# Substitutions in a minibinder against a gamma-glutamylcyclotransferase family protein

A phenylalanine on a strand, with methionine and leucine nearby and several glutamates around them, marked the site on this gamma-glutamylcyclotransferase family protein from Pseudomonadota. All structures, gains, losses and neutral results described here were computed, not measured.

Target sequence: MHKVFVFGTLKEGFPNFKTNKGIRYRGDFKTKERYPLYLVGERFSPWLVLQSGEGYPVKGQVFEVSDNVLAEMDALERITAVDGYRKVSVPVICLESGDEINVLAYGKPPEMLQSVEVMQELAGEYGLEHAALYRSRSAT

Starting 69-residue minibinder: GLRERLRLITEAFRRPVGFATRQLERRLAAAGSGQEEEAARERFRRPIRTTTRAFREAVREALEDARRQ

A model of the two together, with the target as the first chain:
Amino acid sequence: MHKVFVFGTLKEGFPNFKTNKGIRYRGDFKTKERYPLYLVGERFSPWLVLQSGEGYPVKGQVFEVSDNVLAEMDALERITAVDGYRKVSVPVICLESGDEINVLAYGKPPEMLQSVEVMQELAGEYGLEHAALYRSRSAT
Amino acid sequence: GLRERLRLITEAFRRPVGFATRQLERRLAAAGSGQEEEAARERFRRPIRTTTRAFREAVREALEDARRQ
């Protein structure tokens, strides 16, 4: 089993949670380090930018996933593509207990920002008001 | 219901517009030429067009969903 930190549309209560096959691990978490969090492009996709020390601690949730589920998530996040997400290990802190654990997260290298349109800068939290403009890839 | 959904959509739209406006103001203040000013204006127009399109689509979907109820 792996622990994966999600901060955007895969969170419980958010647009893509239906595709999240993980089991919720404890309550809410924040990253130990600060990271920039943006809404990017025509889909208003939430990007965790892999430049620690900038931005804010990022709030999210942790899910336990099997090897098979992790492989599916890796494919969805396109981690082998030049323009895909990077899978990294980050420390996160449980908001309820203060416990620190290392978890997997999907982020974007900061150089990717040069080629995209940043639509909004977030203060460490992707909320329902941000999800209201999120556009999933079309089923049609 | 529909009223609350439209409220959330409206509030979401305002934030990217404010961000784009602040970026335009910063870029214009830093511009040293007419070419740099025009580049700043074009960089502003893109997110505005994107946000406007997304807003219209979100409203259309909300109205369609309500019609199907």

The binder's first helix lay against target residues Val118 to Glu121, Phe44 and Leu133. Its second helix met Glu42, Phe44, Glu117, Met119 and Arg135. Each step altered the incumbent, the best binder so far, and was compared with it.

## Helix 1 beside target Phe44 and Gln120

In step 1, p.Arg15Gln/p.Pro16Phe was predicted to be advantageous and became the incumbent. Arg15 had rested against target Gln120, whereas Gln15 made a backbone hydrogen bond there and also bonded to His130. Phe16 kept proline's contacts with target Phe44 and Leu133 and added Leu39 and Gln120, plausibly filling a hydrophobic hollow. Binder Glu57 lost its salt bridge to Arg135. Neither substitution could be credited alone.

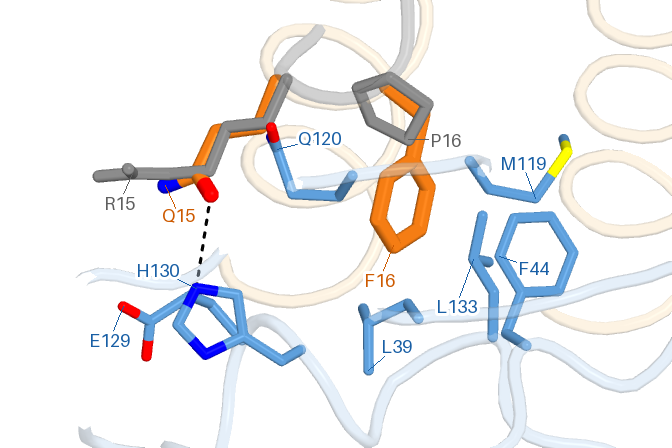
Substitutions p.Arg15Gln/p.Pro16Phe near Phe44, Gln120 and His130, with old side chains gray, new ones orange and target residues blue. Only one of the repeated predictions is pictured each time, with dashes for its possible hydrogen bonds; the description keeps to bonds found in a majority of the models.

Step 2, p.Gln15His/p.Phe16Tyr, ranked far worse. His15 retained the backbone bond but traded the bond to target His130 for contact with Glu129. Tyr16 bonded to the His130 backbone, which may not have repaid the cost of burying a hydroxyl.

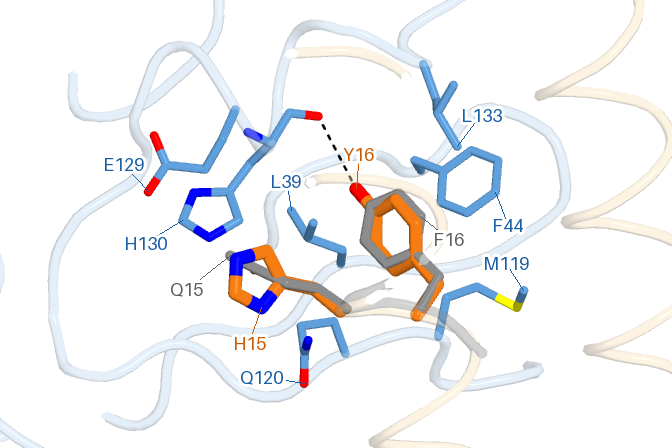
Substitutions p.Gln15His/p.Phe16Tyr beside target Phe44, Glu129 and His130.

## Around the target helix bearing Leu133

For p.Leu8Phe/p.Phe55Asn, in step 3, the predicted effect was strongly negative. Leu8 had lain against target Leu128 and Glu129, while Phe55, on helix 2, only grazed Leu133. The variant could not be placed reliably, so contacts offered no explanation.

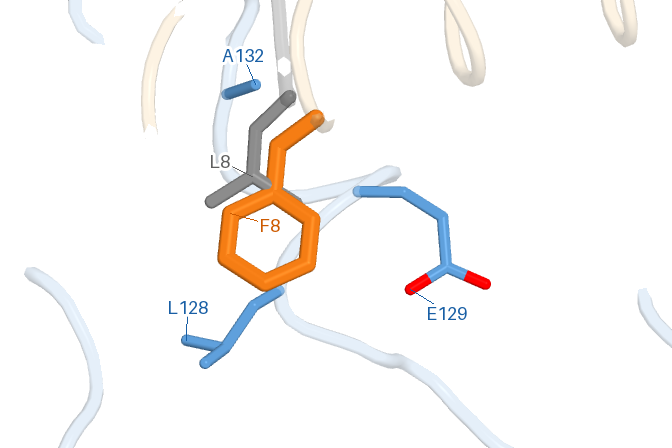
Substitution p.Leu8Phe with target Leu128, Glu129 and Ala132.

Step 4, p.Leu8Val/p.Phe19Leu, came out far behind in the prediction. Both side chains shrank, and the ring that had covered target Val118 to Glu121 was gone. Lost packing was a possible cause, but the variant's position was uncertain.

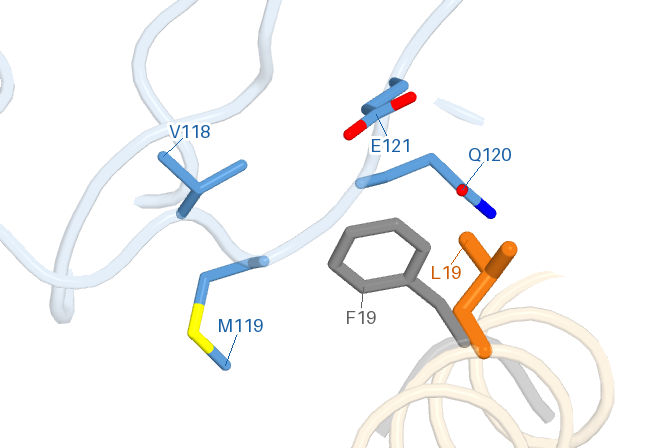
Substitution p.Phe19Leu, overlaid on the earlier design's pose, beside target Val118 to Glu121.

With p.Phe16Val/p.Phe19Leu in step 5, the design was predicted to bind more weakly. Val16 reached only target Met119 and Leu19 only Gln120, while binder Gln15 lost its backbone bond. The smaller side chains apparently could not span the surface beneath the rings.

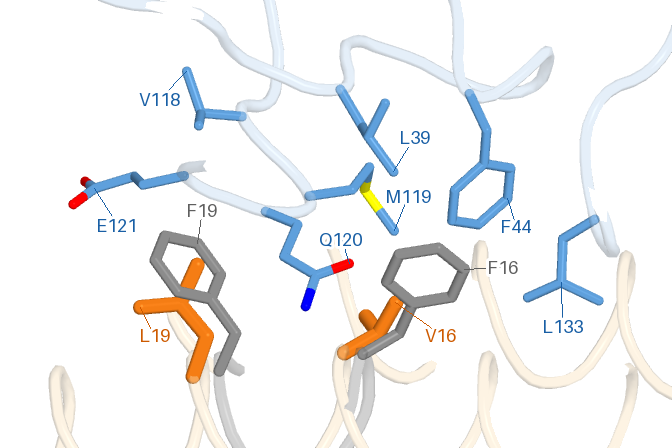
Substitutions p.Phe16Val/p.Phe19Leu with target Phe44, Met119 and Gln120.

Step 6, p.Leu8Ile/p.Ala54Leu, was predicted to be very damaging. Ile8 lost target Leu128, and Leu54 on helix 2 kept Phe44 but exchanged Leu133 for Arg135. Binder Phe16 slipped from Leu39 and Gln120 toward Met119, suggesting that bulk at 54 or altered branching at 8 had shifted the helices.

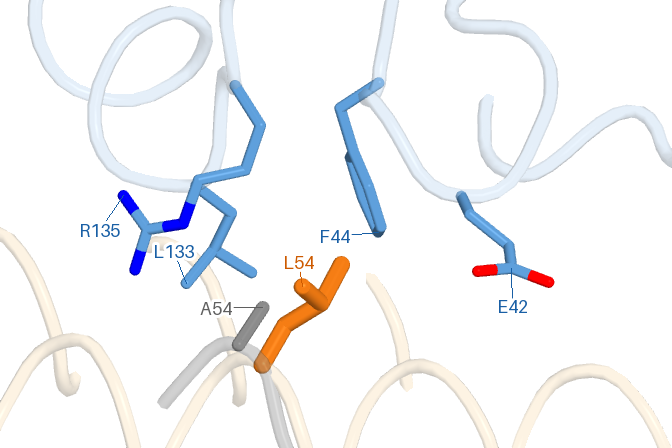
Substitution p.Ala54Leu among target Phe44, Leu133 and Arg135.

In step 7, p.Ala12Lys/p.Gln15His ranked much worse. Ala12 had sat against target Leu133, where a long, charged lysine might fit poorly, and Gln15 had bonded to Gln120 and His130. No dependable binding geometry emerged, leaving the cause open.

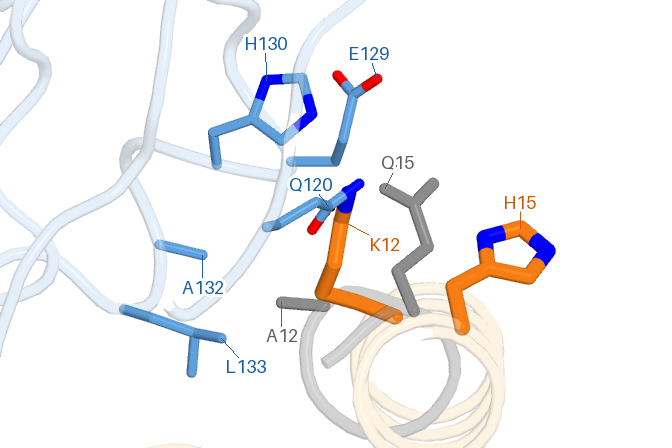
Substitutions p.Ala12Lys/p.Gln15His near target Gln120, His130 and Leu133.

Step 8, p.Gln15Ala/p.Phe16Tyr, had a large negative predicted effect. Ala15 kept the backbone bond to target Gln120 but lost the bond to His130, whose backbone again bonded to Tyr16. Binder Glu57 regained its bridge to Arg135. As in step 2, removing the amide could not be separated from adding the hydroxyl.

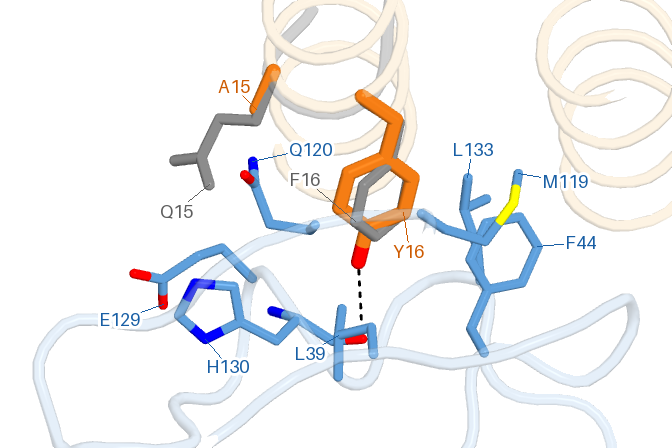
Substitutions p.Gln15Ala/p.Phe16Tyr near target Phe44, Gln120 and His130.

## Helix 2 over target Met119 and Glu42

In step 9, p.Ala12Gly/p.Thr51Ile came out ahead in the prediction and was carried forward. Gly12 largely withdrew from target Leu133, while Ile51 settled against Phe44 and Met119, which threonine had only brushed. Either the extra hydrophobic contact or the room freed at 12 could have helped.

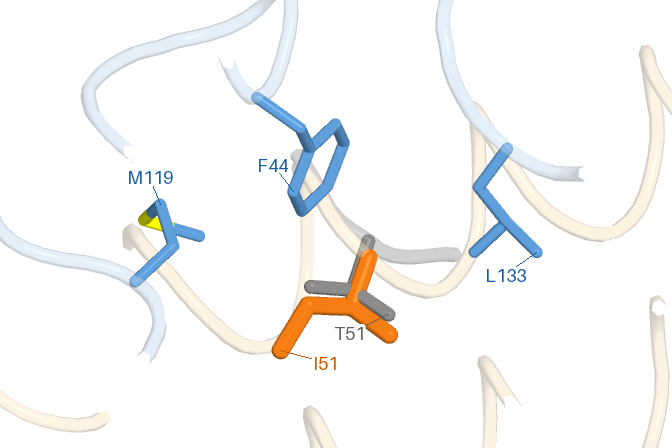
Substitution p.Thr51Ile with target Phe44, Met119 and Leu133.

Step 10, p.Thr50Trp alone, was predicted to bind more tightly and gave the next incumbent. Trp50 kept threonine's contacts with target Glu42 and Met119, gave up Phe44 and gained Gly41 and Glu117. The broad indole probably covered these loops more fully. Binder Ala54 also reached Arg135, and Glu57 formed a salt bridge with that arginine.

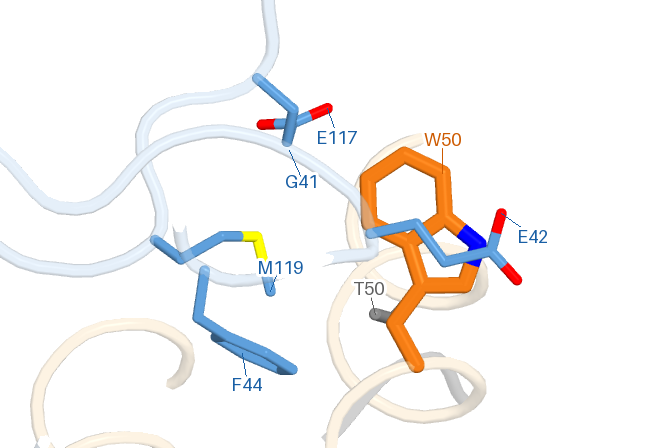
Substitution p.Thr50Trp among target Gly41, Glu42, Glu117 and Met119.

## Along target Glu117 to Glu121

In step 11, p.Phe19Tyr/p.Pro47Thr was predicted to be tolerated, leaving the incumbent in place. Tyr19 preserved the ring's packing and added a hydrogen bond to target Glu121, perhaps worth little in competition with water. Thr47 touched Glu117 and Met119 as proline had.

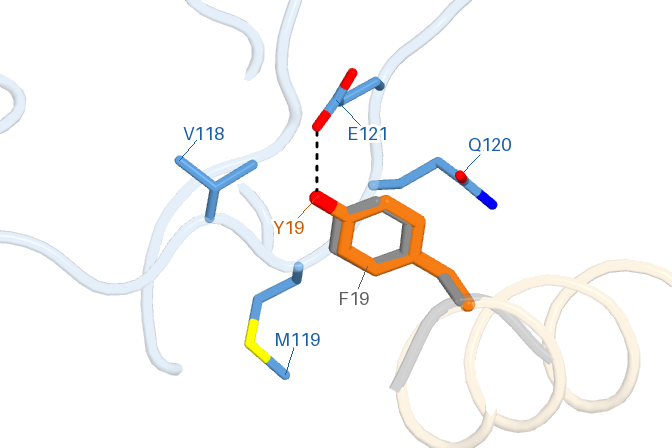
Substitution p.Phe19Tyr along target Val118 to Glu121.

Step 12, p.Pro47Thr/p.Ile51Thr, ranked about level and was not retained. Thr47 again matched proline's contacts, but Thr51 scarcely reached target Phe44 and Met119. Isoleucine's packing thus seemed dispensable, at least alongside Thr47 and Trp50.

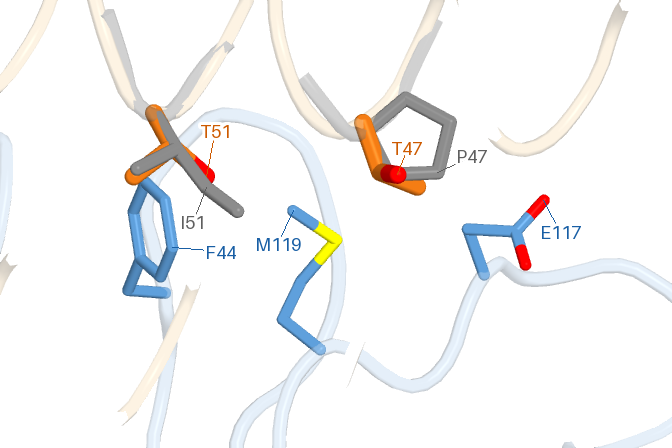
Substitutions p.Pro47Thr/p.Ile51Thr with target Phe44, Glu117 and Met119.

## The polar rim

The predicted effect of p.Gln15Tyr/p.Ala58Arg, in step 13, was negative. Tyr15 still bonded to target His130 but lost the backbone bond to Gln120. On helix 2, Arg58 leaned on Leu133, which alanine had hardly reached. Binder Leu8 and Glu11 lost their packing around Glu129, as though the larger residues had lifted helix 1.

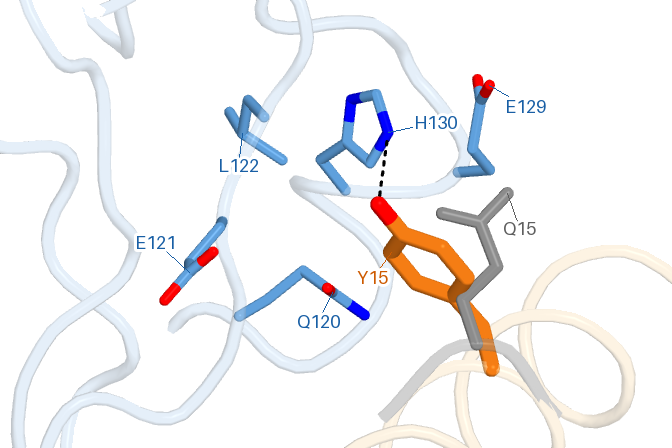
Substitution p.Gln15Tyr near target Gln120, Glu129 and His130.

Step 14, p.Gln15Thr/p.Trp50Lys, came out behind in the prediction. Thr15 bonded to target Gln120 but not His130, and Lys50 formed a salt bridge with Glu117 but left Gly41. The new charge pair apparently did not offset losing the amide, the indole or both.

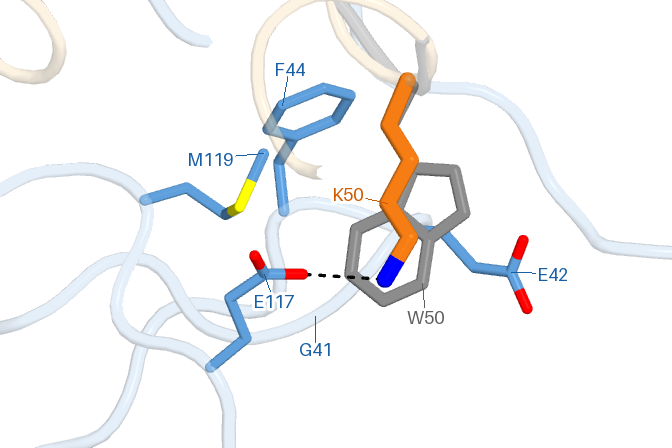
Substitution p.Trp50Lys among target Gly41, Glu42 and Glu117.

In step 15, p.Phe19Tyr/p.Trp50Asp was predicted to be damaging. Asp50 brought a negative charge close to target Glu42 and abandoned Gly41, Glu117 and Met119, while binder Pro47 also lost Glu117. Tyr19 made the contacts tolerated in step 11, so aspartate was the likelier cause.

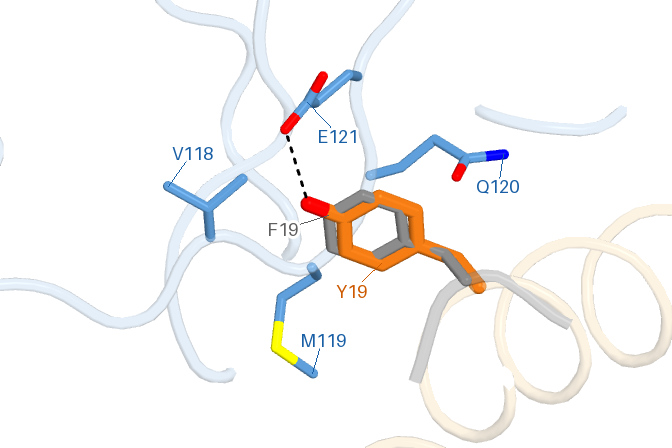
Substitution p.Phe19Tyr beside target Val118 to Glu121.

Step 16, p.Phe19Tyr/p.Arg53Glu, was neutral in the prediction and was not adopted. Tyr19 again bonded to target Glu121. On helix 2, Glu53 lost arginine's salt bridge to Glu42 and found no lasting partner, suggesting that this bridge mattered little.

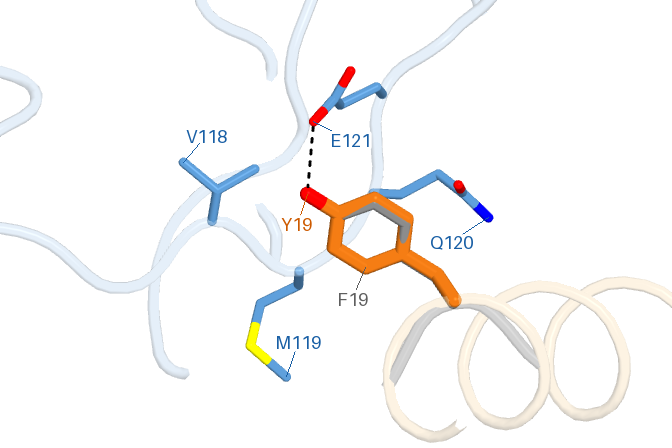
Substitution p.Phe19Tyr with target Val118, Met119, Gln120 and Glu121.

## The whole interface

The best design came from step 10 and carried p.Ala12Gly/p.Arg15Gln/p.Pro16Phe/p.Thr50Trp/p.Thr51Ile. It ranked far better than the start, with a confidently predicted interface.

Final sequence: GLRERLRLITEGFRQFVGFATRQLERRLAAAGSGQEEEAARERFRRPIRWITRAFREAVREALEDARRQ

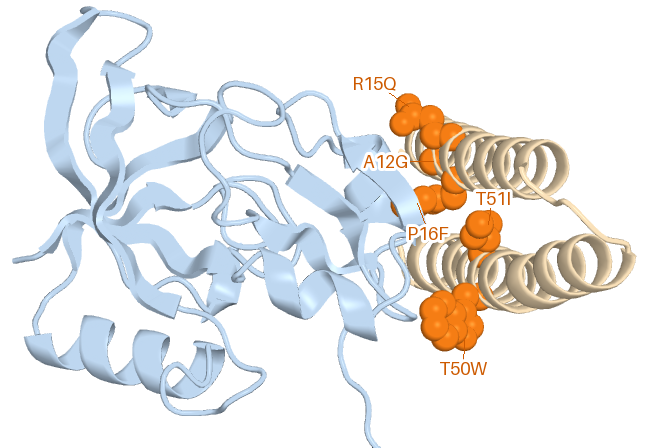
The final complex, with the target pale blue, the binder pale orange and side chains that differ from the start as orange spheres.

On helix 1, the predictions favored phenylalanine at 16 against target Leu39, Phe44 and Leu133, glutamine at 15 bonding to Gln120 and His130, and phenylalanine or tyrosine at 19 along Val118 to Glu121. On helix 2, they favored tryptophan at 50 across Gly41, Glu42, Glu117 and Met119, the only preference tested in isolation. Threonine was tolerated at 47 and 51. At the rim, binder Arg43 and Arg46 paired with target Glu117, and binder Glu57 and Glu61 with Arg135, though none was varied.

Acid at 50 appeared best avoided. On the evidence of paired substitutions, the predictions also leaned against lysine at 50, tyrosine or valine at 16, leucine at 19, larger side chains at 12 or 54, and replacing Leu8 or Gln15.